Biochemist: A single tryptophan stands out in this site, on a helix beside a hydrophobic strand. The target is a nucleotide-binding universal stress UspA family protein from Crossiella, and the design is a 93-residue minibinder.

The target sequence is: MAGTIVVGVDGSTESLRALGWSLEEADRRDADVVAVIAWVPNPVPSSATPFTVADPVDLGVDHEKLHRERLDEAILEVTGGGAHPVRTVVRQGYAGDVLTEEAAQADLLVVGSHGHGRLYSAVLGSISTECIRKATCPVVVIPPKLVPR

The starting design is: PTKAELRKEFAKELKEILEEKVEEEFEKNYGITDEEEGSVKPDFVYNEEEDDYEQVIPVFPDPNIDPDFFTSLFEELMEIFIEKVEEFEELIN

Backbone model:
Amino acid sequence: MAGTIVVGVDGSTESLRALGWSLEEADRRDADVVAVIAWVPNPVPSSATPFTVADPVDLGVDHEKLHRERLDEAILEVTGGGAHPVRTVVRQGYAGDVLTEEAAQADLLVVGSHGHGRLYSAVLGSISTECIRKATCPVVVIPPKLVPR
Amino acid sequence: PTKAELRKEFAKELKEILEEKVEEEFEKNYGITDEEEGSVKPDFVYNEEEDDYEQVIPVFPDPNIDPDFFTSLFEELMEIFIEKVEEFEELIN
Repeated sequence: MAGTIVVGVDGSTESLRALGWSLEEADRRDADVVAVIAWVPNPVPSSATPFTVADPVDLGVDHEKLHRERLDEAILEVTGGGAHPVRTVVRQGYAGDVLTEEAAQADLLVVGSHGHGRLYSAVLGSISTECIRKATCPVVVIPPKLVPR
Repeated sequence: PTKAELRKEFAKELKEILEEKVEEEFEKNYGITDEEEGSVKPDFVYNEEEDDYEQVIPVFPDPNIDPDFFTSLFEELMEIFIEKVEEFEELIN
């Protein structure tokens, strides 16, 4: 019987590593991977669509399309176009709620720590903290890389 | 031995310490940890291709355990890892 691994993706380095780890773990377990991106309305979403839409007069379709493109890009970056089936979920909502709801029937929830990048900080981000508080399955936290220097 | 070989051995030693500490904390405070098929163990590796140290930290929610315990343990472990990597890197460089 195949299990399910849910992984949160926001495009950060940690979330890409989380996705990669999830795919390797899914192979070991013969499980399915569900990659989830959660989004909330952002009054200044210039990082996702750098073009000339001054305010989003377009309907919520632009947000869905933008975040689906981000999710697809993350999967491509991690898999290199390889053929591991990854189900995708794009949902509006606070990430802690969305991720734990999507993982309610999962065997594993995988998240990045949302660390401060190269700050060498041990701080756990609010999303991963919420996942730890609310999840009903094991949570795997992928912290920032530690770079030799 | 090369620096990459030294880093791989260091990562194995740190992984073992991590596994002991996680098991000890849960056994001591919350009883016997059952190993089930599909359980996730902590991991700490040196990735030679990316030239970085990568970690995996599992958390097992338990309604009898204050969630803040897990966040505090995670942050303590990360501080330990940062310090030990810095010390090791100074030693070999």

How do the two meet?

Structural biologist: All the structures and binding outcomes here are computed predictions, and none is an experimental measurement. The binder's second strand pairs with the backbone of target Val139 and Val141, touches target Trp21, and follows the target's tail past Leu146 and Pro148. Its second helix covers the target loop around Leu124 and the helix carrying Ile132 and Arg133.

Biochemist: Each round is compared with the working design, the best one so far. What does Y53V, in the second strand, do?

Structural biologist: It ranks lower than the start. Binder Tyr53 lies against target Leu146 and Pro148 and shares a backbone hydrogen bond with Leu146, whereas valine makes no lasting contact. Binder Arg7 also loses Pro148, and binder Asp52 loses its contact and salt bridge with target Lys145. The tyrosine probably holds this region against the tail, and it stays.

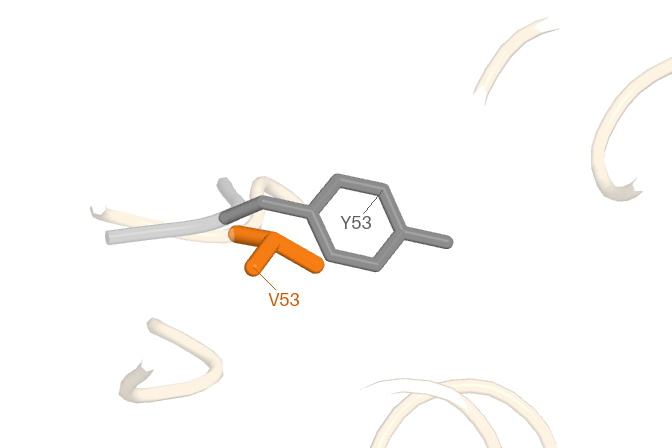
Y53V, with the old binder laid onto the new pose, the old side chain gray and the new one orange; target residues, blue in close-ups, are too distant to be drawn. Dashes in these pictures mark polar contacts in a single prediction; the discussion ignores those that don't recur across predictions.

Biochemist: And Y53R, at the same position?

Structural biologist: Computed binding goes down sharply. Where tyrosine gives a defined fit against target Leu146 and Pro148, the arginine variant cannot be placed reliably on the target, so there are no new contacts to interpret. A flexible, charged chain is presumably a poor substitute for a ring on that nonpolar surface.

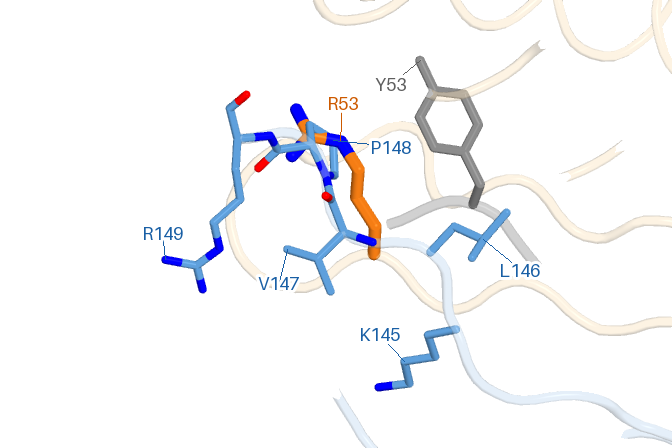
Y53R laid onto the earlier design's pose, beside target residues Lys145 to Arg149.

Biochemist: What about Q55Y with V56Y, further along the strand?

Structural biologist: The ranking hardly moves, so the start remains the working design. Binder Tyr55 keeps glutamine's contact with target Pro143, leaves Leu146 and hydrogen-bonds to the backbone of Pro144. Binder Tyr56 stays on target Trp21 but trades Ile142 for Val140. The pose shifts, with gains and losses elsewhere that may cancel out.

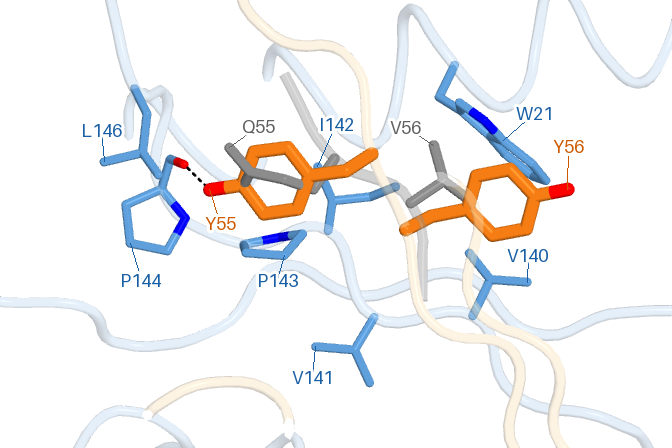
Q55Y and V56Y, with target Trp21, Val140 to Pro144, and Leu146.

Biochemist: How do T71I and F81A fare in the second helix?

Structural biologist: They give a better predicted binder, which becomes the working design. Binder Ile71 keeps threonine's contacts with target Leu124 and Ile132 and adds Arg133. Binder position 81 only grazes target Leu146 with either side chain, while its neighbour Ile82 now reaches that leucine. Replacing a hydroxyl with hydrocarbon plausibly suits the greasy patch at Ile132, but the edits come together, so neither can claim the gain.

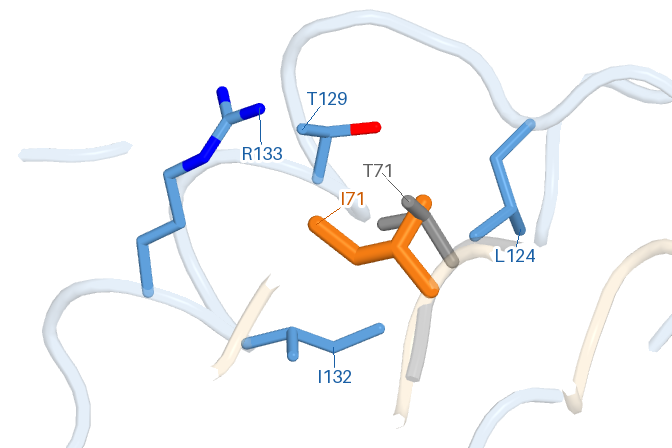
T71I among target Leu124, Thr129, Ile132 and Arg133.

Biochemist: Back in the strand, what happens with Y53W?

Structural biologist: The modelled interface deteriorates, and the edit is dropped. Tryptophan still touches target Leu146, but lacks tyrosine's backbone hydrogen bond and its contact with Pro148. Binder Arg7 and Ile82 also come away from the tail. Taken with valine and arginine, this suggests that the position needs a ring of the proper size and shape.

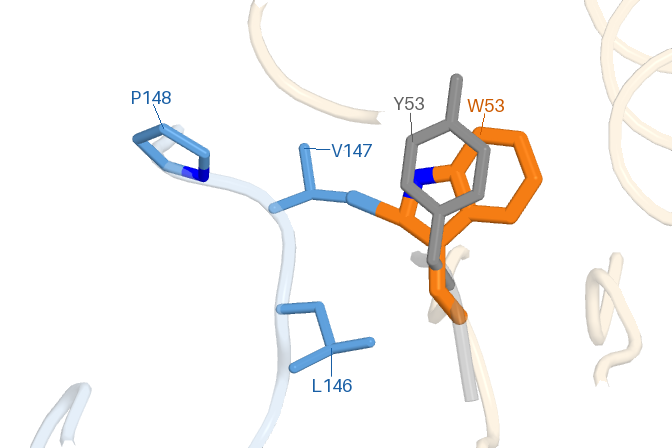
Y53W beside target Leu146, Val147 and Pro148.

Biochemist: And F60G, in the loop after the strand?

Structural biologist: That is a poorer predicted binder, so phenylalanine stays. Binder Phe60 rests on target Pro138, while glycine merely brushes Cys137, Pro138 and Val139. Binder Met78 also loses target Ala122. Aromatic rings stack well on proline, so the missing ring is a likely cause, though glycine may loosen the loop too.

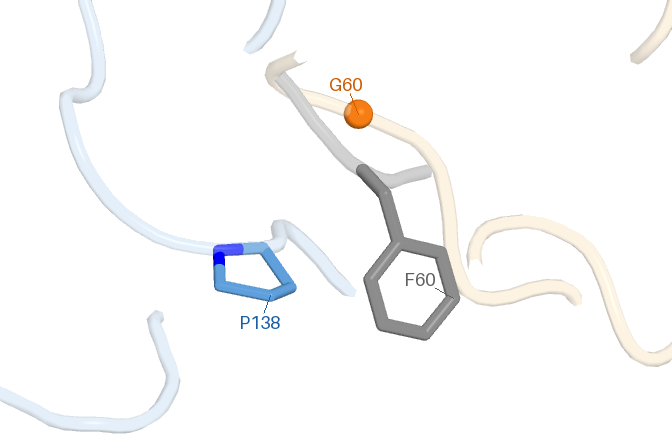
F60G next to target Pro138.

Biochemist: What comes of D51N in the strand, with V85M in the second helix?

Structural biologist: Computed binding is essentially unchanged, and neither edit is kept. Binder residue 51 touches target Pro148 with or without its charge, and Met85 meets target Leu146 as valine does. A new contact between binder Glu54 and target Lys145 brings no evident benefit.

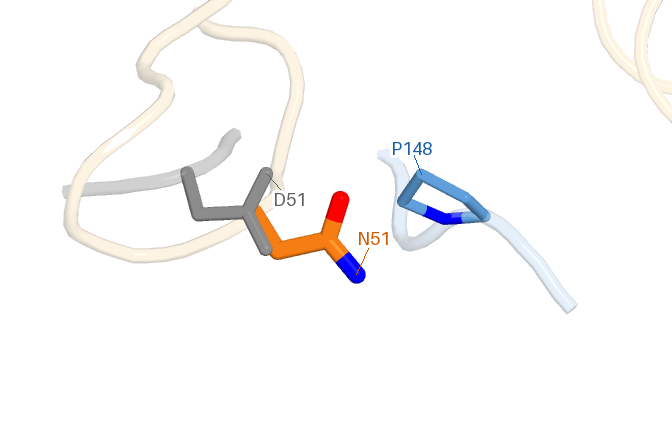
D51N beside target Pro148.

Biochemist: How does P58I, in the second strand, turn out?

Structural biologist: Computed binding goes up, and the edit joins the working design. Binder Pro58 only skims target Val139 and Val140, whereas isoleucine settles against Val140, although binder Pro61 slips off target Pro138. The added hydrophobic contact probably helps. Proline also suits strands poorly, so removing it may favor the backbone pairing on either side.

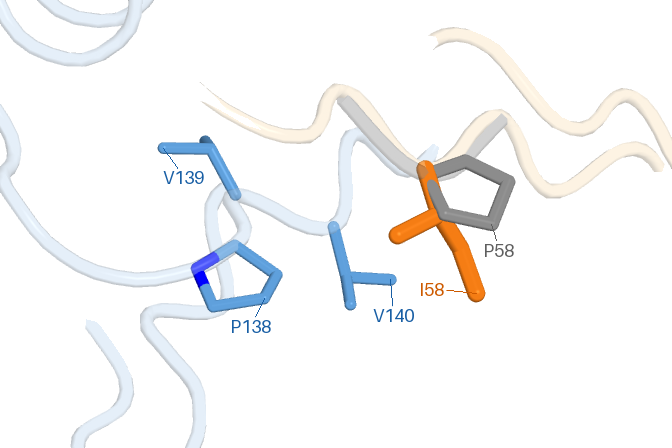
P58I alongside target Pro138, Val139 and Val140.

Biochemist: What about F70Q with F74V, in the second helix?

Structural biologist: The modelled interface improves, and both are carried forward. Binder position 70 hardly reaches target Ile132 before or after. Binder Phe74 contacts target Ser113, Leu124, Val141 and Pro143, of which valine keeps only Leu124. Meanwhile binder Met78 gains Ser113, Glu75 gains side-chain contact with Leu124, and Pro61 regains target Pro138, though binder Phe44 loses target Leu146. A smaller residue at 74 may let its neighbours settle closer, but the contacts do not clearly explain the gain, and neither edit is tested alone.

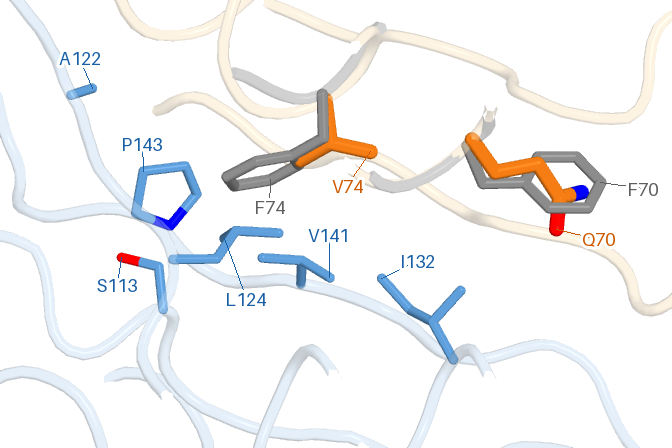
F74V and F70Q, with target Ser113, Ala122, Leu124, Ile132, Val141 and Pro143.

Biochemist: Where does the round with D52N and I58L, both in the strand, rank?

Structural biologist: About level with the working design, which stays as it is. Binder Asn52 still touches target Lys145 but cannot form aspartate's salt bridge. Leucine at binder position 58 covers target Val140 as isoleucine does. That suggests the salt bridge is dispensable and either aliphatic side chain serves.

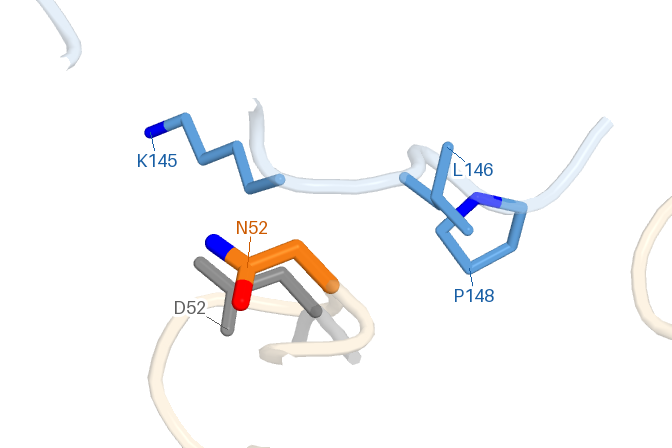
D52N near target Lys145, Leu146 and Pro148.

Biochemist: E75D and E89D shorten two acids on the second helix. What follows?

Structural biologist: Predicted binding holds steady, and the glutamates stay. Binder Asp75 keeps the hydrogen bond to the backbone of target Leu124, and binder Asp89 the one to target Arg149. The shorter chains give up their packing, against target Val123 and Leu124 and against Pro148 and Arg149 respectively, apparently at little cost. Elsewhere, binder Phe44 regains target Leu146 and binder Asp51 leaves Pro148.

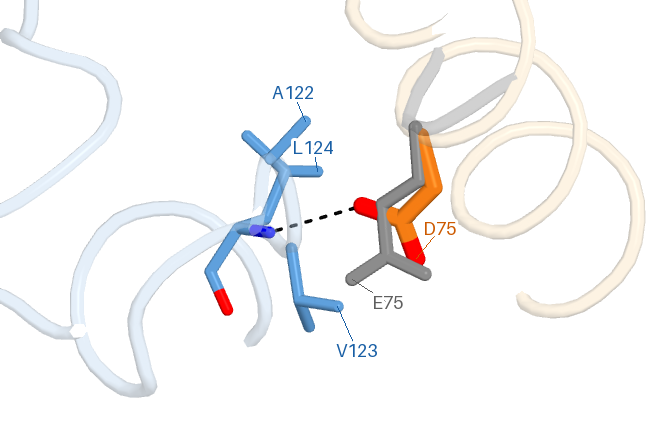
E75D beside target Ala122, Val123 and Leu124.

Biochemist: And V74I with E75M, in the same helix?

Structural biologist: The variant ranks about the same and is set aside. Binder Ile74 touches target Leu124 just as valine does. Binder Met75 lies against target Val123 and Leu124 but lacks glutamate's hydrogen bond to the backbone. Its nonpolar surface may compensate, or that bond may matter little.

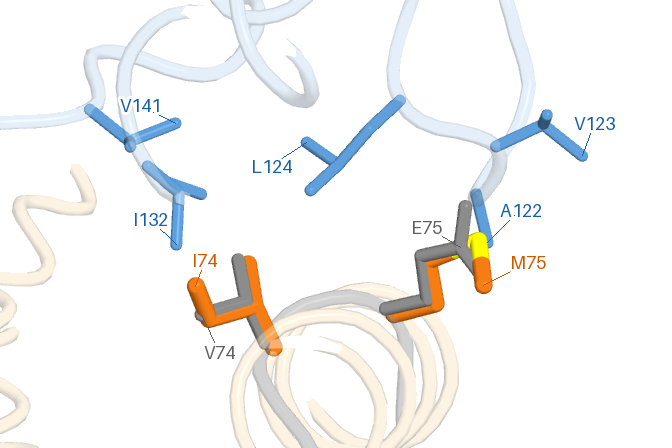
E75M and V74I, with target Ala122 to Leu124, Ile132 and Val141.

Biochemist: What do P67W and I82Y do in that helix?

Structural biologist: The modelled interface is neither better nor poorer, so neither is adopted. Binder Trp67 meets target Arg133 as proline does. Binder Tyr82 keeps target Leu146 and exchanges Ala122 for Tyr120, which also gains a hydrogen bond from the backbone of binder Met78. Against that, Arg133 loses its salt bridge with binder Asp68 and its contact with binder Ile71, so the effects may offset each other.

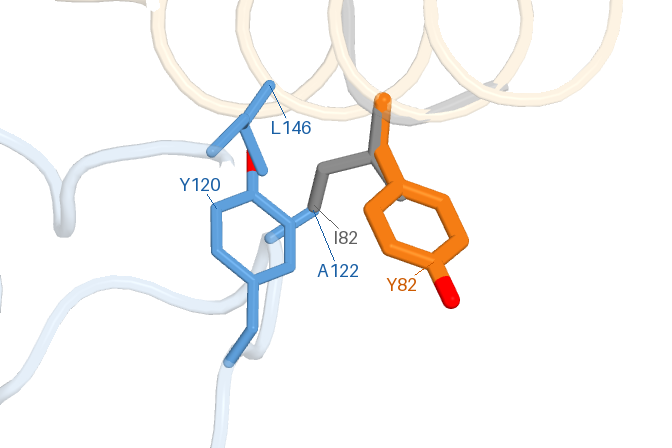
I82Y among target Tyr120, Ala122 and Leu146.

Biochemist: How about E90D, near the end of the helix?

Structural biologist: It makes no real difference to the ranking and is left out. Binder Glu90 scarcely reaches target Arg149, while aspartate forms a salt bridge with it. A charge pair at the tip of the target's tail is probably exposed to water, where it would add little.

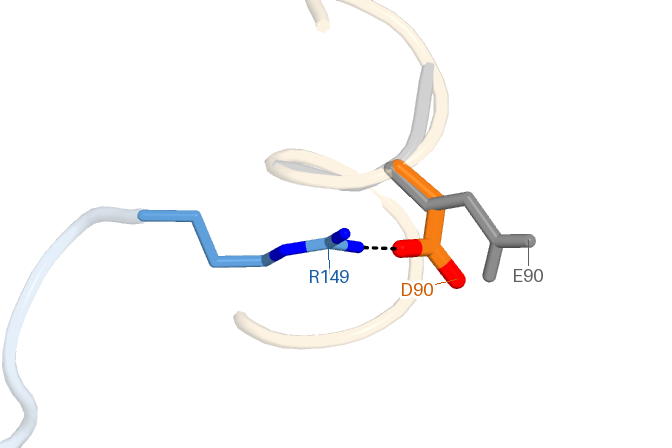
E90D next to target Arg149.

Biochemist: What happens when V56Y in the strand is paired with E75L in the helix?

Structural biologist: Computed binding stays about where it is, as does the working design. Binder Tyr56 again keeps target Trp21 and swaps Ile142 for Val140. Binder Leu75 keeps target Val123 and reaches Ala122, but loses Leu124 and the hydrogen bond. Binder Glu90 gains a salt bridge with target Arg149, and binder Asp51 loses target Pro148. Both edited positions look tolerant.

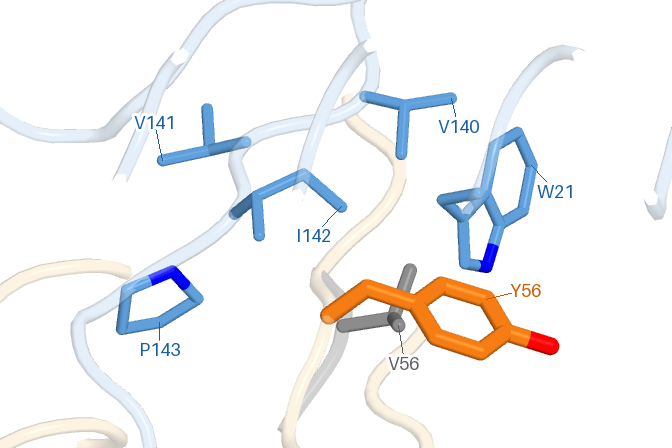
V56Y with target Trp21 and Val140 to Pro143.

Biochemist: And I82F by itself, in the second helix?

Structural biologist: It is a comparable predicted binder, so isoleucine stays. Like tyrosine, binder Phe82 holds target Leu146 and moves from Ala122 to Tyr120. Binder Glu90 also closes on target Arg149 in a salt bridge. A ring here seems to change partners without a net gain.

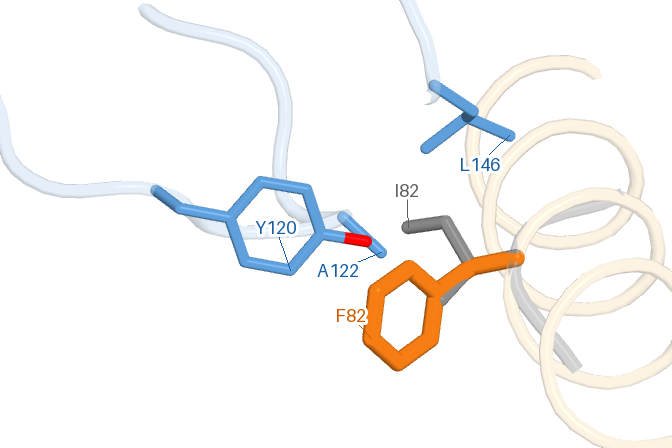
I82F among target Tyr120, Ala122 and Leu146.

Biochemist: Which design ranks highest overall?

Structural biologist: The one carrying P58I, F70Q, T71I, F74V and F81A. It ranks far higher than the start, and its interface is predicted with confidence.

Its sequence is: PTKAELRKEFAKELKEILEEKVEEEFEKNYGITDEEEGSVKPDFVYNEEEDDYEQVIIVFPDPNIDPDFQISLVEELMEIAIEKVEEFEELIN

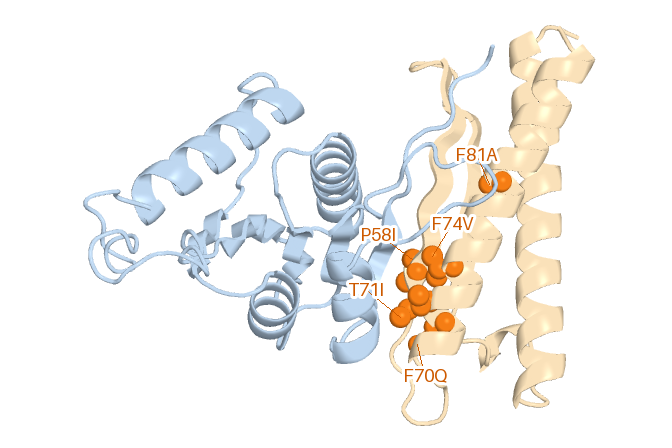
The whole final complex, with the target pale blue, the binder pale orange, and side chains that differ from the start as orange spheres.

Biochemist: So what does this target want from a binder?

Structural biologist: The predictions favor a strand paired with target Val139 and Val141, with an aromatic residue near each end: binder Tyr53 on target Leu146 and Pro148, and binder Phe60 on target Pro138. Between them, they favor isoleucine or leucine at binder position 58, against target Val140. On the binder's helix, they favor hydrophobic Ile71 by target Ile132 and a modest aliphatic residue at 74 by target Leu124, though those gains are shared with binder Ala81 and Gln70 respectively.

Binder positions 56, 75 and 82 accept varied side chains, and salt bridges to the target's tail seem to count for little. The predictions argue against valine, tryptophan and especially arginine at binder position 53, proline at 58, and glycine at 60.